Stepwise swaps in a nanobody against a Hymenobacter lipocalin family protein

The target is a lipocalin family protein from an unclassified Hymenobacter, possibly a single domain of it: MKLLYASLLLCSISACKPDKDAGPAIIVGRWQLTSVECYCVPSPTPNVAVEFKADGSVVFYKDNKEEARGTYAFTTGKTPCSPNDVPVLELKTSSAFPSGSPAYTIKPSELVIDYGLCVDLFRMTYRRD

Starting nanobody (VHH), numbered sequentially along the chain rather than by an antibody scheme: QVQLVETGGGLVQPGGSLKLSCAASGSISSMFLLGWYRQAPGKQRELVATMIGSFYQNSEDSVKGRFTISRDNAKNTVYLQMNSLKPEDTAVYYCNAIDFKGYPRYYWGQGTQVTVSS

Backbone model:
Amino acid sequence: MKLLYASLLLCSISACKPDKDAGPAIIVGRWQLTSVECYCVPSPTPNVAVEFKADGSVVFYKDNKEEARGTYAFTTGKTPCSPNDVPVLELKTSSAFPSGSPAYTIKPSELVIDYGLCVDLFRMTYRRD
Amino acid sequence: QVQLVETGGGLVQPGGSLKLSCAASGSISSMFLLGWYRQAPGKQRELVATMIGSFYQNSEDSVKGRFTISRDNAKNTVYLQMNSLKPEDTAVYYCNAIDFKGYPRYYWGQGTQVTVSS
Repeated sequence: MKLLYASLLLCSISACKPDKDAGPAIIVGRWQLTSVECYCVPSPTPNVAVEFKADGSVVFYKDNKEEARGTYAFTTGKTPCSPNDVPVLELKTSSAFPSGSPAYTIKPSELVIDYGLCVDLFRMTYRRD
Repeated sequence: QVQLVETGGGLVQPGGSLKLSCAASGSISSMFLLGWYRQAPGKQRELVATMIGSFYQNSEDSVKGRFTISRDNAKNTVYLQMNSLKPEDTAVYYCNAIDFKGYPRYYWGQGTQVTVSS
């Protein structure tokens, strides 16, 4: 049979999906809150940390005690600051840690989660622990 | 849609205390920016206290140490505990909540009068 042998191999290529749906693996780890920018009464930055685990769970700490748990996922969606779908960090947590689908920026040692500073909400900046 | 109704205002002597309540007609458990504002006669409305989740709260300098914002998610209620009241605290007090599920939704109450006089 001179059927294109490569065609059967291309069917297995379904495992070659772009990694952009998987989201940035560098979020995994523990991050210490370093600032909150908000339309709010200014206060000293609280002792808050967030831990993103490889299994998709997230743990929130206040004063070194676990305060809440949840799940996270990378997806696309609209934000108060963008009329078009953009990459968002979907958070499903208790009321102790803000839920929603904020925009984000991740660098090796800096995580920014923006709930809508452009519309006078708030933006949280973390440093890797 | 959430509606907010403030209660607990009234007449109080200087040095007294009041606890304001802001009852919500829907769940506030996902609301992550809560605030109390006040407006004295002839003045602009001013932010008094803010709460984000359970981890970030503060009060304006003029009321710091005297006023504390809190919430009870089971009762769908936001509170403002006001201690050591002064005549300059006389104002209409408004609660505010911002719910964020993709888009911000802003909710305001109609206000409750607090009068502090000797």

All structures and binding effects here are computed predictions, and none has been measured at the bench.

Step 1. The swap p.Gly53Val replaces a CDR2 glycine that only brushes target Ser95 and Ala96. Compared with the running best, here the starting design, it is predicted to reduce affinity and is dropped. The variant has no reliable bound pose, so there are no new contacts to inspect. Valine branches right next to the backbone, which may be awkward in this loop.

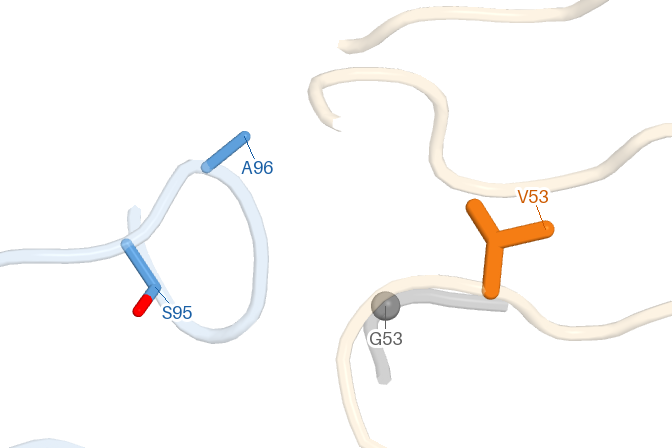
Close-up of p.Gly53Val with target Ser95 and Ala96, showing the old side chain in gray, the new one in orange and target residues in blue. The close-ups each come from a single predicted structure, whose polar contacts are dashed; a bond that most other predictions lack is treated as absent in the text.

Step 2. In CDR2, p.Tyr56Trp changes a tyrosine that lies against target Val36, Cys40, Ser43 and Pro46 and hydrogen-bonds to the backbone of Val41 and Ser43. Against the running best, it likely loses on binding, so Tyr56 stays. No convincing complex emerges. Tryptophan is aromatic too, but it is bulkier and lacks the hydroxyl, so it probably cannot reproduce tyrosine's fit.

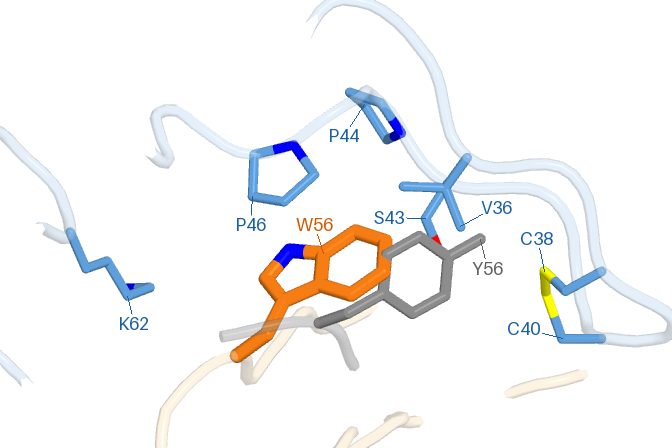
The swap p.Tyr56Trp among target Val36, Cys38, Cys40, Ser43, Pro44, Pro46 and Lys62.

Step 3. The swap p.Asn58Ser shortens a CDR2 residue that touches target Val41 and Ser43 and hydrogen-bonds to the backbone of Pro42. The calculations indicate that it favors complex formation, and the variant becomes the running best. Serine makes the same contacts, so these alone do not explain the gain. A smaller polar side chain may simply sit more comfortably against this target loop.

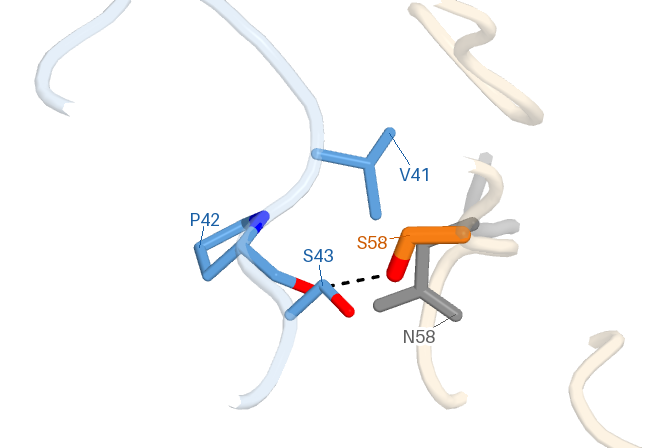
The swap p.Asn58Ser beside target Val41, Pro42 and Ser43.

Step 4. The combination p.Phe32Leu + p.Ile52Leu + p.Ile98Val alters a hydrophobic residue in each CDR. Binder Phe32 meets target Pro98, Ser99, Tyr115 and Phe122, Ile52 meets target Phe122, and Ile98 meets target Leu121. For binding, the set is predicted to be very harmful, and it is discarded. The nanobody cannot be placed with confidence. Even conservative swaps may disturb a shared hydrophobic surface, though this step cannot say which is responsible.

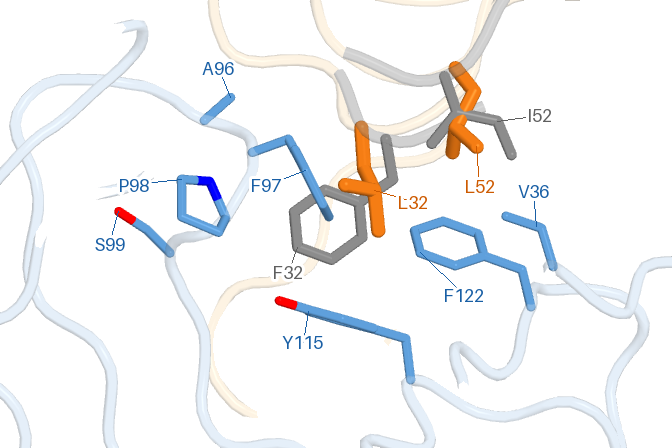
The swaps p.Phe32Leu + p.Ile52Leu near target Pro98, Ser99, Tyr115 and Phe122.

Step 5. The swap p.Ser54Arg replaces a CDR2 serine that rests against target Ala96 and hydrogen-bonds to its backbone, to target Glu67 and, through its own backbone, to target Lys62. Binding is evaluated for the swap, which is predicted to hurt it badly, so Ser54 stays. No dependable pose results. Arginine could in principle pair with the glutamate, but it is probably too long to preserve this close network of bonds.

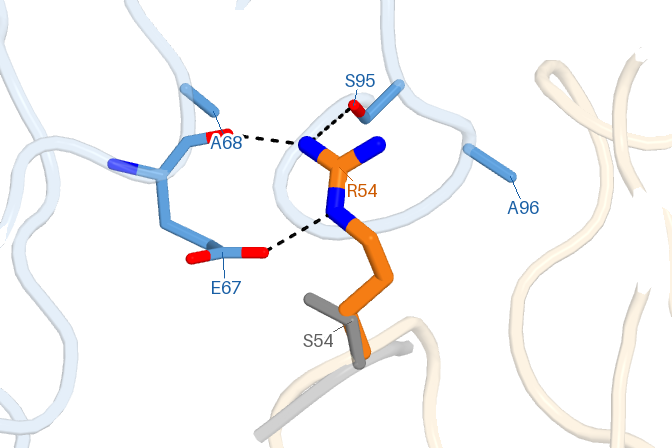
The swap p.Ser54Arg with target Glu67, Ala68, Ser95 and Ala96.

Step 6. Now p.Phe32Leu comes alone, removing the CDR1 ring that contacts target Pro98, Ser99, Tyr115 and Phe122. With it in place, predicted binding rises, and it joins Ser58 in the running best. Leu32 contacts target Ala96, Phe97, Leu121 and Phe122. Binder Ser29 gains a backbone-to-backbone hydrogen bond with target Ala96, Ile52 reaches target Phe97, and Ser54 settles against target Glu67, while binder Phe55 leaves target Pro98 and Met124. The smaller side chain plausibly lets the surfaces fit together differently. The loss in step 4 therefore seems to involve the other swaps or the combination.

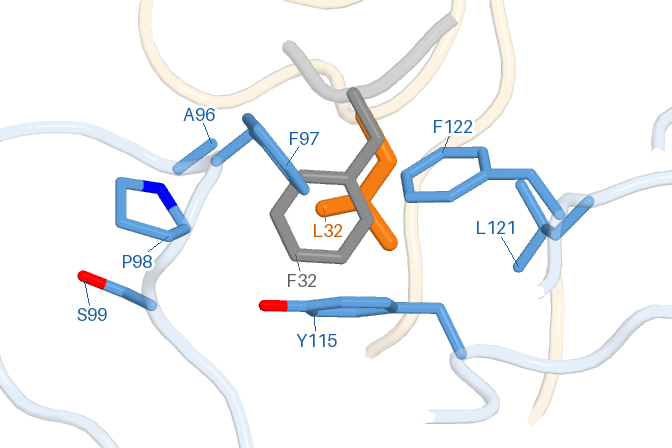
The swap p.Phe32Leu among target Ala96, Phe97, Pro98, Ser99, Tyr115, Leu121 and Phe122.

Step 7. This step makes p.Leu32Arg + p.Ile52Val + p.Tyr56Ile. Binder Leu32 and Ile52 share target Phe97 and Phe122, while Tyr56 lies along target Val36, Cys40, Ser43 and Pro46. Compared with the running best, the set is predicted to reduce affinity sharply and is not kept. There is no trustworthy pose. A charge in a hydrophobic patch, a shorter side chain at 52 and the missing tyrosine could each contribute.

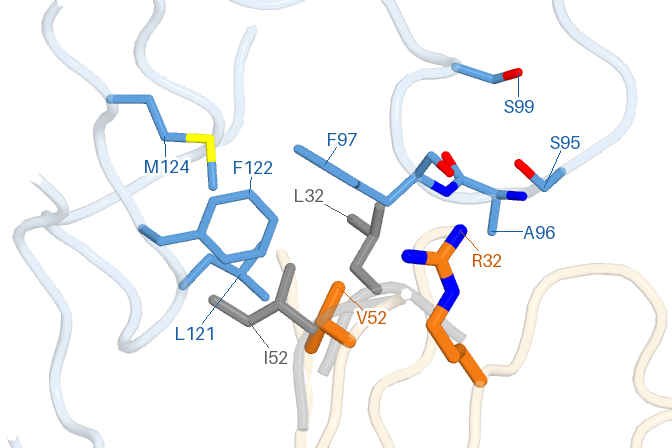
The swaps p.Leu32Arg + p.Ile52Val, laid onto the earlier design's pose, near target Ala96, Phe97, Leu121 and Phe122.

Step 8. On its own, p.Ile52Leu moves the branch point of a CDR2 side chain touching target Phe97 and Phe122. Against the running best, it likely loses heavily on binding, so Ile52 stays. Leucine keeps both partners, and binder Pro104 gains target Pro80. However, binder Leu32 loses target Leu121, Thr50 loses its hydrogen bond to the target Val41 backbone, and Ser54 no longer rests against target Glu67. In this setting, the altered shape seems to unsettle contacts elsewhere.

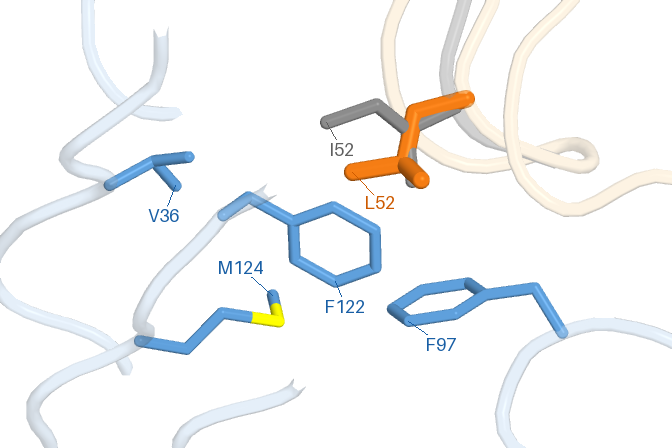
The swap p.Ile52Leu with target Val36, Phe97, Phe122 and Met124.

Step 9. Next comes p.Leu32Val + p.Leu33Phe + p.Thr50His. Binder Leu32 touches target Ala96, Phe97, Leu121 and Phe122, and binder Leu33 also meets Phe122. In CDR2, Thr50 sits against target Cys40 and Val41, bonding to the latter's backbone. The calculations indicate that the set strongly disfavors complex formation, and it is dropped. No bound arrangement is well supported. The new rings may crowd the interface, or valine may fall short, but the effects cannot be separated.

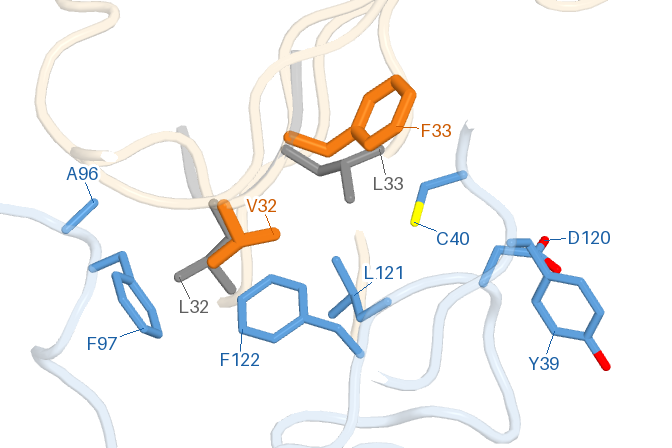
The swaps p.Leu32Val + p.Leu33Phe, overlaid on the earlier design's pose, near target Ala96, Phe97, Leu121 and Phe122.

Step 10. The set p.Leu33Trp + p.Thr50Val + p.Phe55Ser changes binder Leu33, against target Phe122, and Thr50, against target Cys40 and Val41. It also changes CDR2 Phe55, which contacts target Val48, Phe60, Lys62, Glu67 and Phe97. For binding, the set is computed to be severely harmful, leaving the running best unchanged. Its placement is uncertain. Added bulk at 33, a lost hydroxyl at 50 and a lost ring at 55 are all plausible causes.

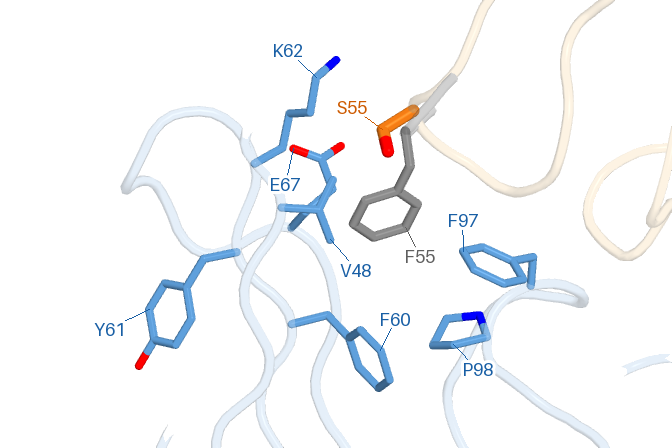
The swap p.Phe55Ser, laid onto the earlier design's pose, near target Val48, Phe60, Lys62, Glu67 and Phe97.

Step 11. The swap p.Ser59Asn enlarges a CDR2 residue that just grazes target Val41. When binding is evaluated, the swap is predicted to hurt it, so Ser59 stays. Asparagine makes equally little contact, but binder Thr50 loses both its packing and its hydrogen bond with target Val41, and Tyr56 loses its bond to the target Ser43 backbone. The cost appears to be indirect, passed on through nearby residues.

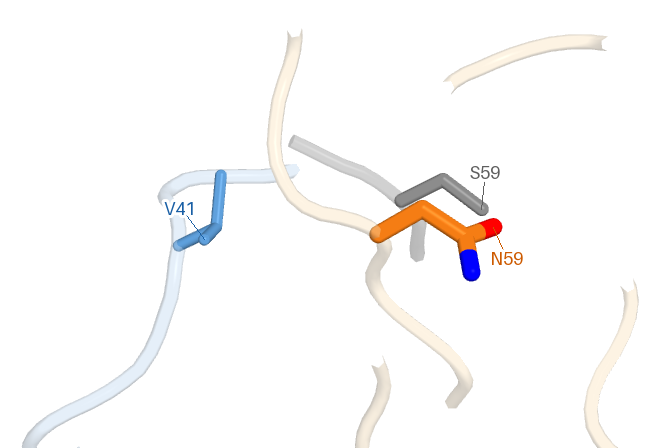
The swap p.Ser59Asn beside target Val41.

Step 12. In p.Ser30Asp + p.Leu33Ile + p.Phe100Thr, the outgoing Ser30 skims target Ala96, binder Leu33 meets target Phe122, and CDR3 Phe100 lies against target Thr79 and Pro80. With these swaps in place, predicted binding falls, and none is kept. Asp30 remains peripheral, Ile33 touches target Leu121 and Phe122, and Thr100 touches Leu121 instead of its predecessor's partners. Binder Tyr103 picks up target Pro80, Ile52 trades target Phe97 for Cys38, Phe55 trades target Phe60 for Met124, and Leu32 loses target Leu121. This reshuffling points to no single cause.

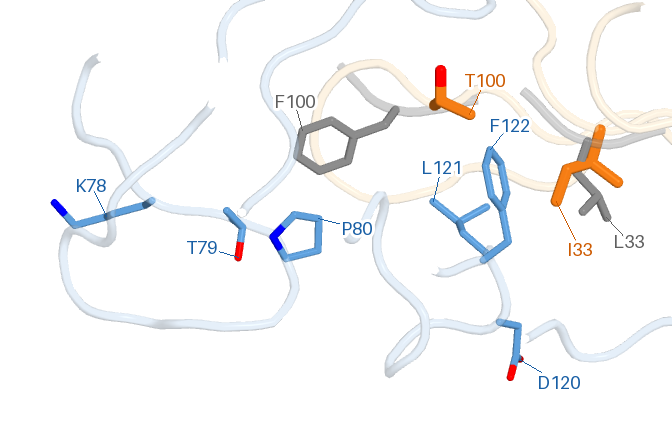
The swaps p.Leu33Ile + p.Phe100Thr with target Lys78, Thr79, Pro80, Asp120, Leu121 and Phe122.

Step 13. The swap p.Tyr56Val replaces the tyrosine that contacts target Val36, Cys40, Ser43 and Pro46 and bonds to the backbone of Val41 and Ser43. Compared with the running best, it is predicted to reduce affinity greatly and is set aside. No credible pose is found. Valine presumably cannot span the same surface, and its side chain cannot form hydrogen bonds.

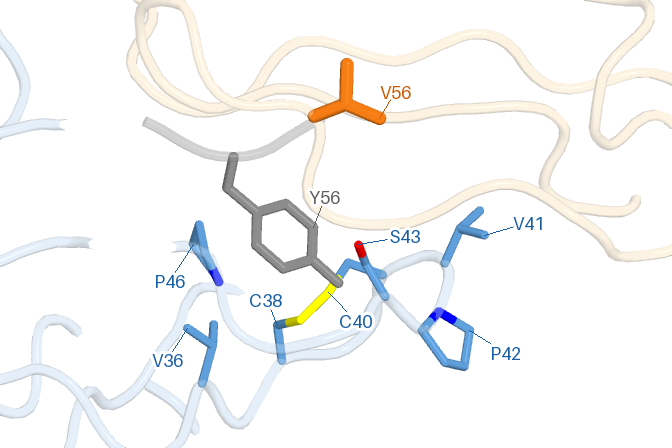
The swap p.Tyr56Val, overlaid on the earlier design's pose, near target Val36, Cys40, Val41, Ser43 and Pro46.

Step 14. The swap p.Ser58Thr adds a methyl group to the serine that touches target Val41 and bonds to the backbone of Pro42. Against the running best, it likely loses on binding by a wide margin, so Ser58 stays. Threonine touches target Ser43 instead and lacks that bond. Binder Leu33 gains target Leu121, but framework Leu47 loses target Val41, and Thr50 loses target Cys40 and its bond to the Val41 backbone. Together with step 3, this suggests that the position suits a small, unbranched polar side chain.

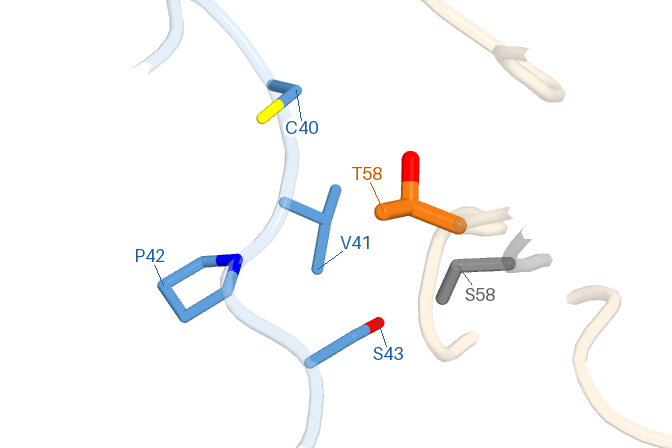
The swap p.Ser58Thr beside target Cys40, Val41, Pro42 and Ser43.

Step 15. This step makes p.Leu33Thr + p.Ile52Leu + p.Gly53Leu. Binder Leu33 touches target Phe122, Ile52 touches target Phe97 and Phe122, and Gly53 has no consistent partner. The calculations indicate that the set favors complex formation, and all three swaps enter the running best. The pose shifts, with Thr33 against target Phe122, Leu52 against target Cys38 and Phe122, and Leu53 among target Pro98, Tyr115, Phe122 and Met124. Binder Phe55 gains target Leu33 and Met124, and the backbone of binder Gln57 bonds to target Ser43. In exchange, binder Ser29, Leu32 and Leu47 lose their links to target Ala96, Leu121 and Val41, respectively. Leu53 may cover a hydrophobic patch that glycine cannot reach, but no swap can be credited alone. Context evidently matters, given the predicted losses for valine at 53 and for p.Ile52Leu by itself.

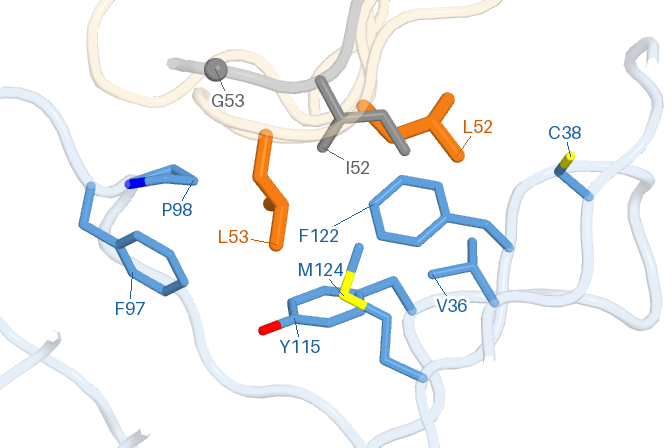
The swaps p.Ile52Leu + p.Gly53Leu near target Cys38, Phe97, Pro98, Tyr115, Phe122 and Met124.

Step 16. The swap p.Tyr56Ala trims a residue that now contacts target Val36, Ser43 and Pro46 and bonds to the Ser43 backbone. For binding, it is predicted to be highly damaging, and it is dropped. The variant settles into no reliable pose. A lone methyl group probably replaces neither the ring's packing nor the hydrogen bond.

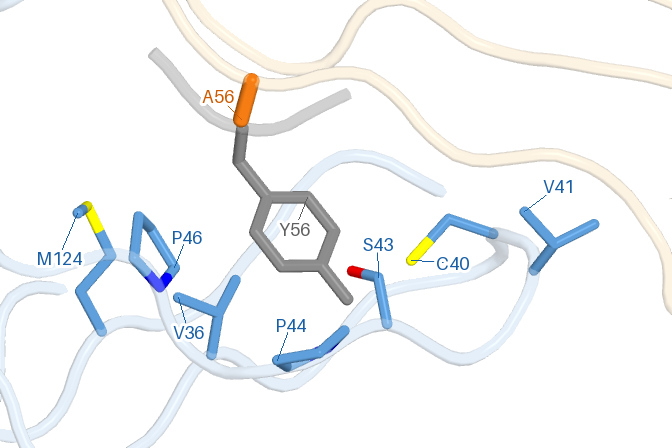
The swap p.Tyr56Ala near target Val36, Cys40, Val41, Ser43 and Pro46.

Step 17. In CDR1, p.Ser30Thr changes a serine in only glancing contact with target Ser99. Binding is evaluated for the swap, which is predicted neither to help nor to hurt, and the running best keeps Ser30. Threonine has no persistent target contact, so its extra methyl group likely has little to gain or disturb.

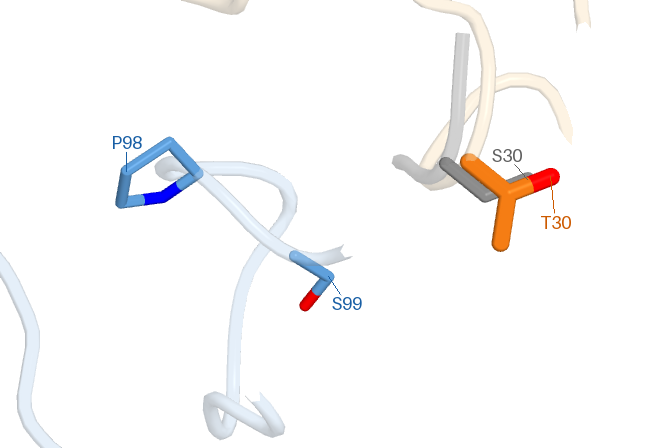
The swap p.Ser30Thr with target Pro98 and Ser99.

Step 18. The swap p.Tyr56Met puts a flexible side chain where tyrosine meets target Val36, Ser43 and Pro46 and bonds to the Ser43 backbone. With it in place, predicted binding falls steeply, so Tyr56 stays. Methionine keeps target Val36 and Pro46 but loses Ser43. Binder Leu32, Leu47 and Leu52 gain target Leu121, Val41 and Cys40, respectively, while Phe55 loses target Leu33, Ser58 loses target Cys40, and Gln57 loses its bond to target Ser43. Hydrophobic contact alone appears insufficient here.

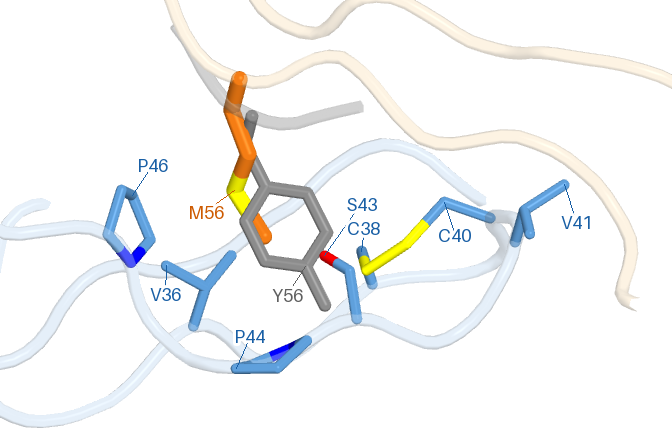
The swap p.Tyr56Met near target Val36, Cys40, Val41, Ser43 and Pro46.

The overall best is the design from step 15, carrying p.Phe32Leu + p.Leu33Thr + p.Ile52Leu + p.Gly53Leu + p.Asn58Ser. It is predicted to bind far better than the starting nanobody, and its interface is modelled with confidence.

Final sequence: QVQLVETGGGLVQPGGSLKLSCAASGSISSMLTLGWYRQAPGKQRELVATMLLSFYQSSEDSVKGRFTISRDNAKNTVYLQMNSLKPEDTAVYYCNAIDFKGYPRYYWGQGTQVTVSS

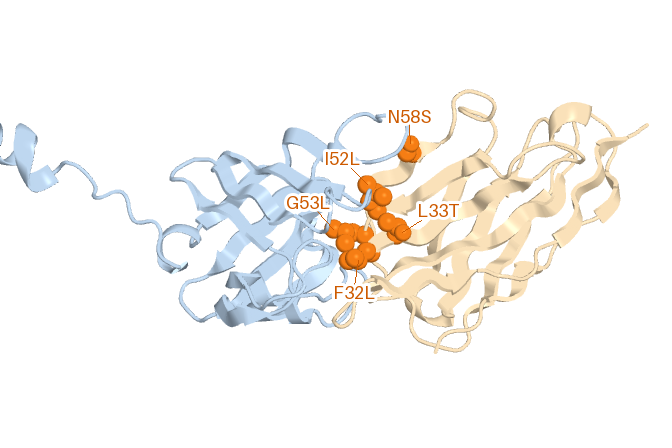
The whole final complex, with the target in pale blue, the binder in pale orange and side chains that differ from the start as orange spheres.

For this target, the predictions favor an interface led by CDR2, with hydrophobic side chains gathered around target Phe122. Binder Leu32, Leu52 and Leu53, alongside Thr33, cover that residue and extend to target Cys38, Pro98, Tyr115 and Met124. Leucine at 32 is supported by a single swap, whereas the residues at 33, 52 and 53 are supported only as a set. Binder Phe55 adds a ring against target Leu33, Val48, Phe97 and Met124. In CDR3, Ile98 meets target Leu121, and Phe100 and Pro104 meet the target loop around Pro80, although neither these nor Phe55 are tested alone.

Where the target offers loop backbone, the predictions favor closely fitting hydrogen-bond partners. These are tyrosine at binder position 56 for target Ser43, serine at 58 for the target stretch from Cys40 to Pro42, and serine at 54 for target Ala96. They disfavor every replacement tried for Tyr56, as well as arginine at 54, threonine at 58, asparagine at 59, and either valine at 53 or leucine at 52 as a lone swap. Preserving the bonds to the target backbone from Val41 to Ser43 looks especially worthwhile, since several predicted losses come with one of them broken, even when the swap lies elsewhere.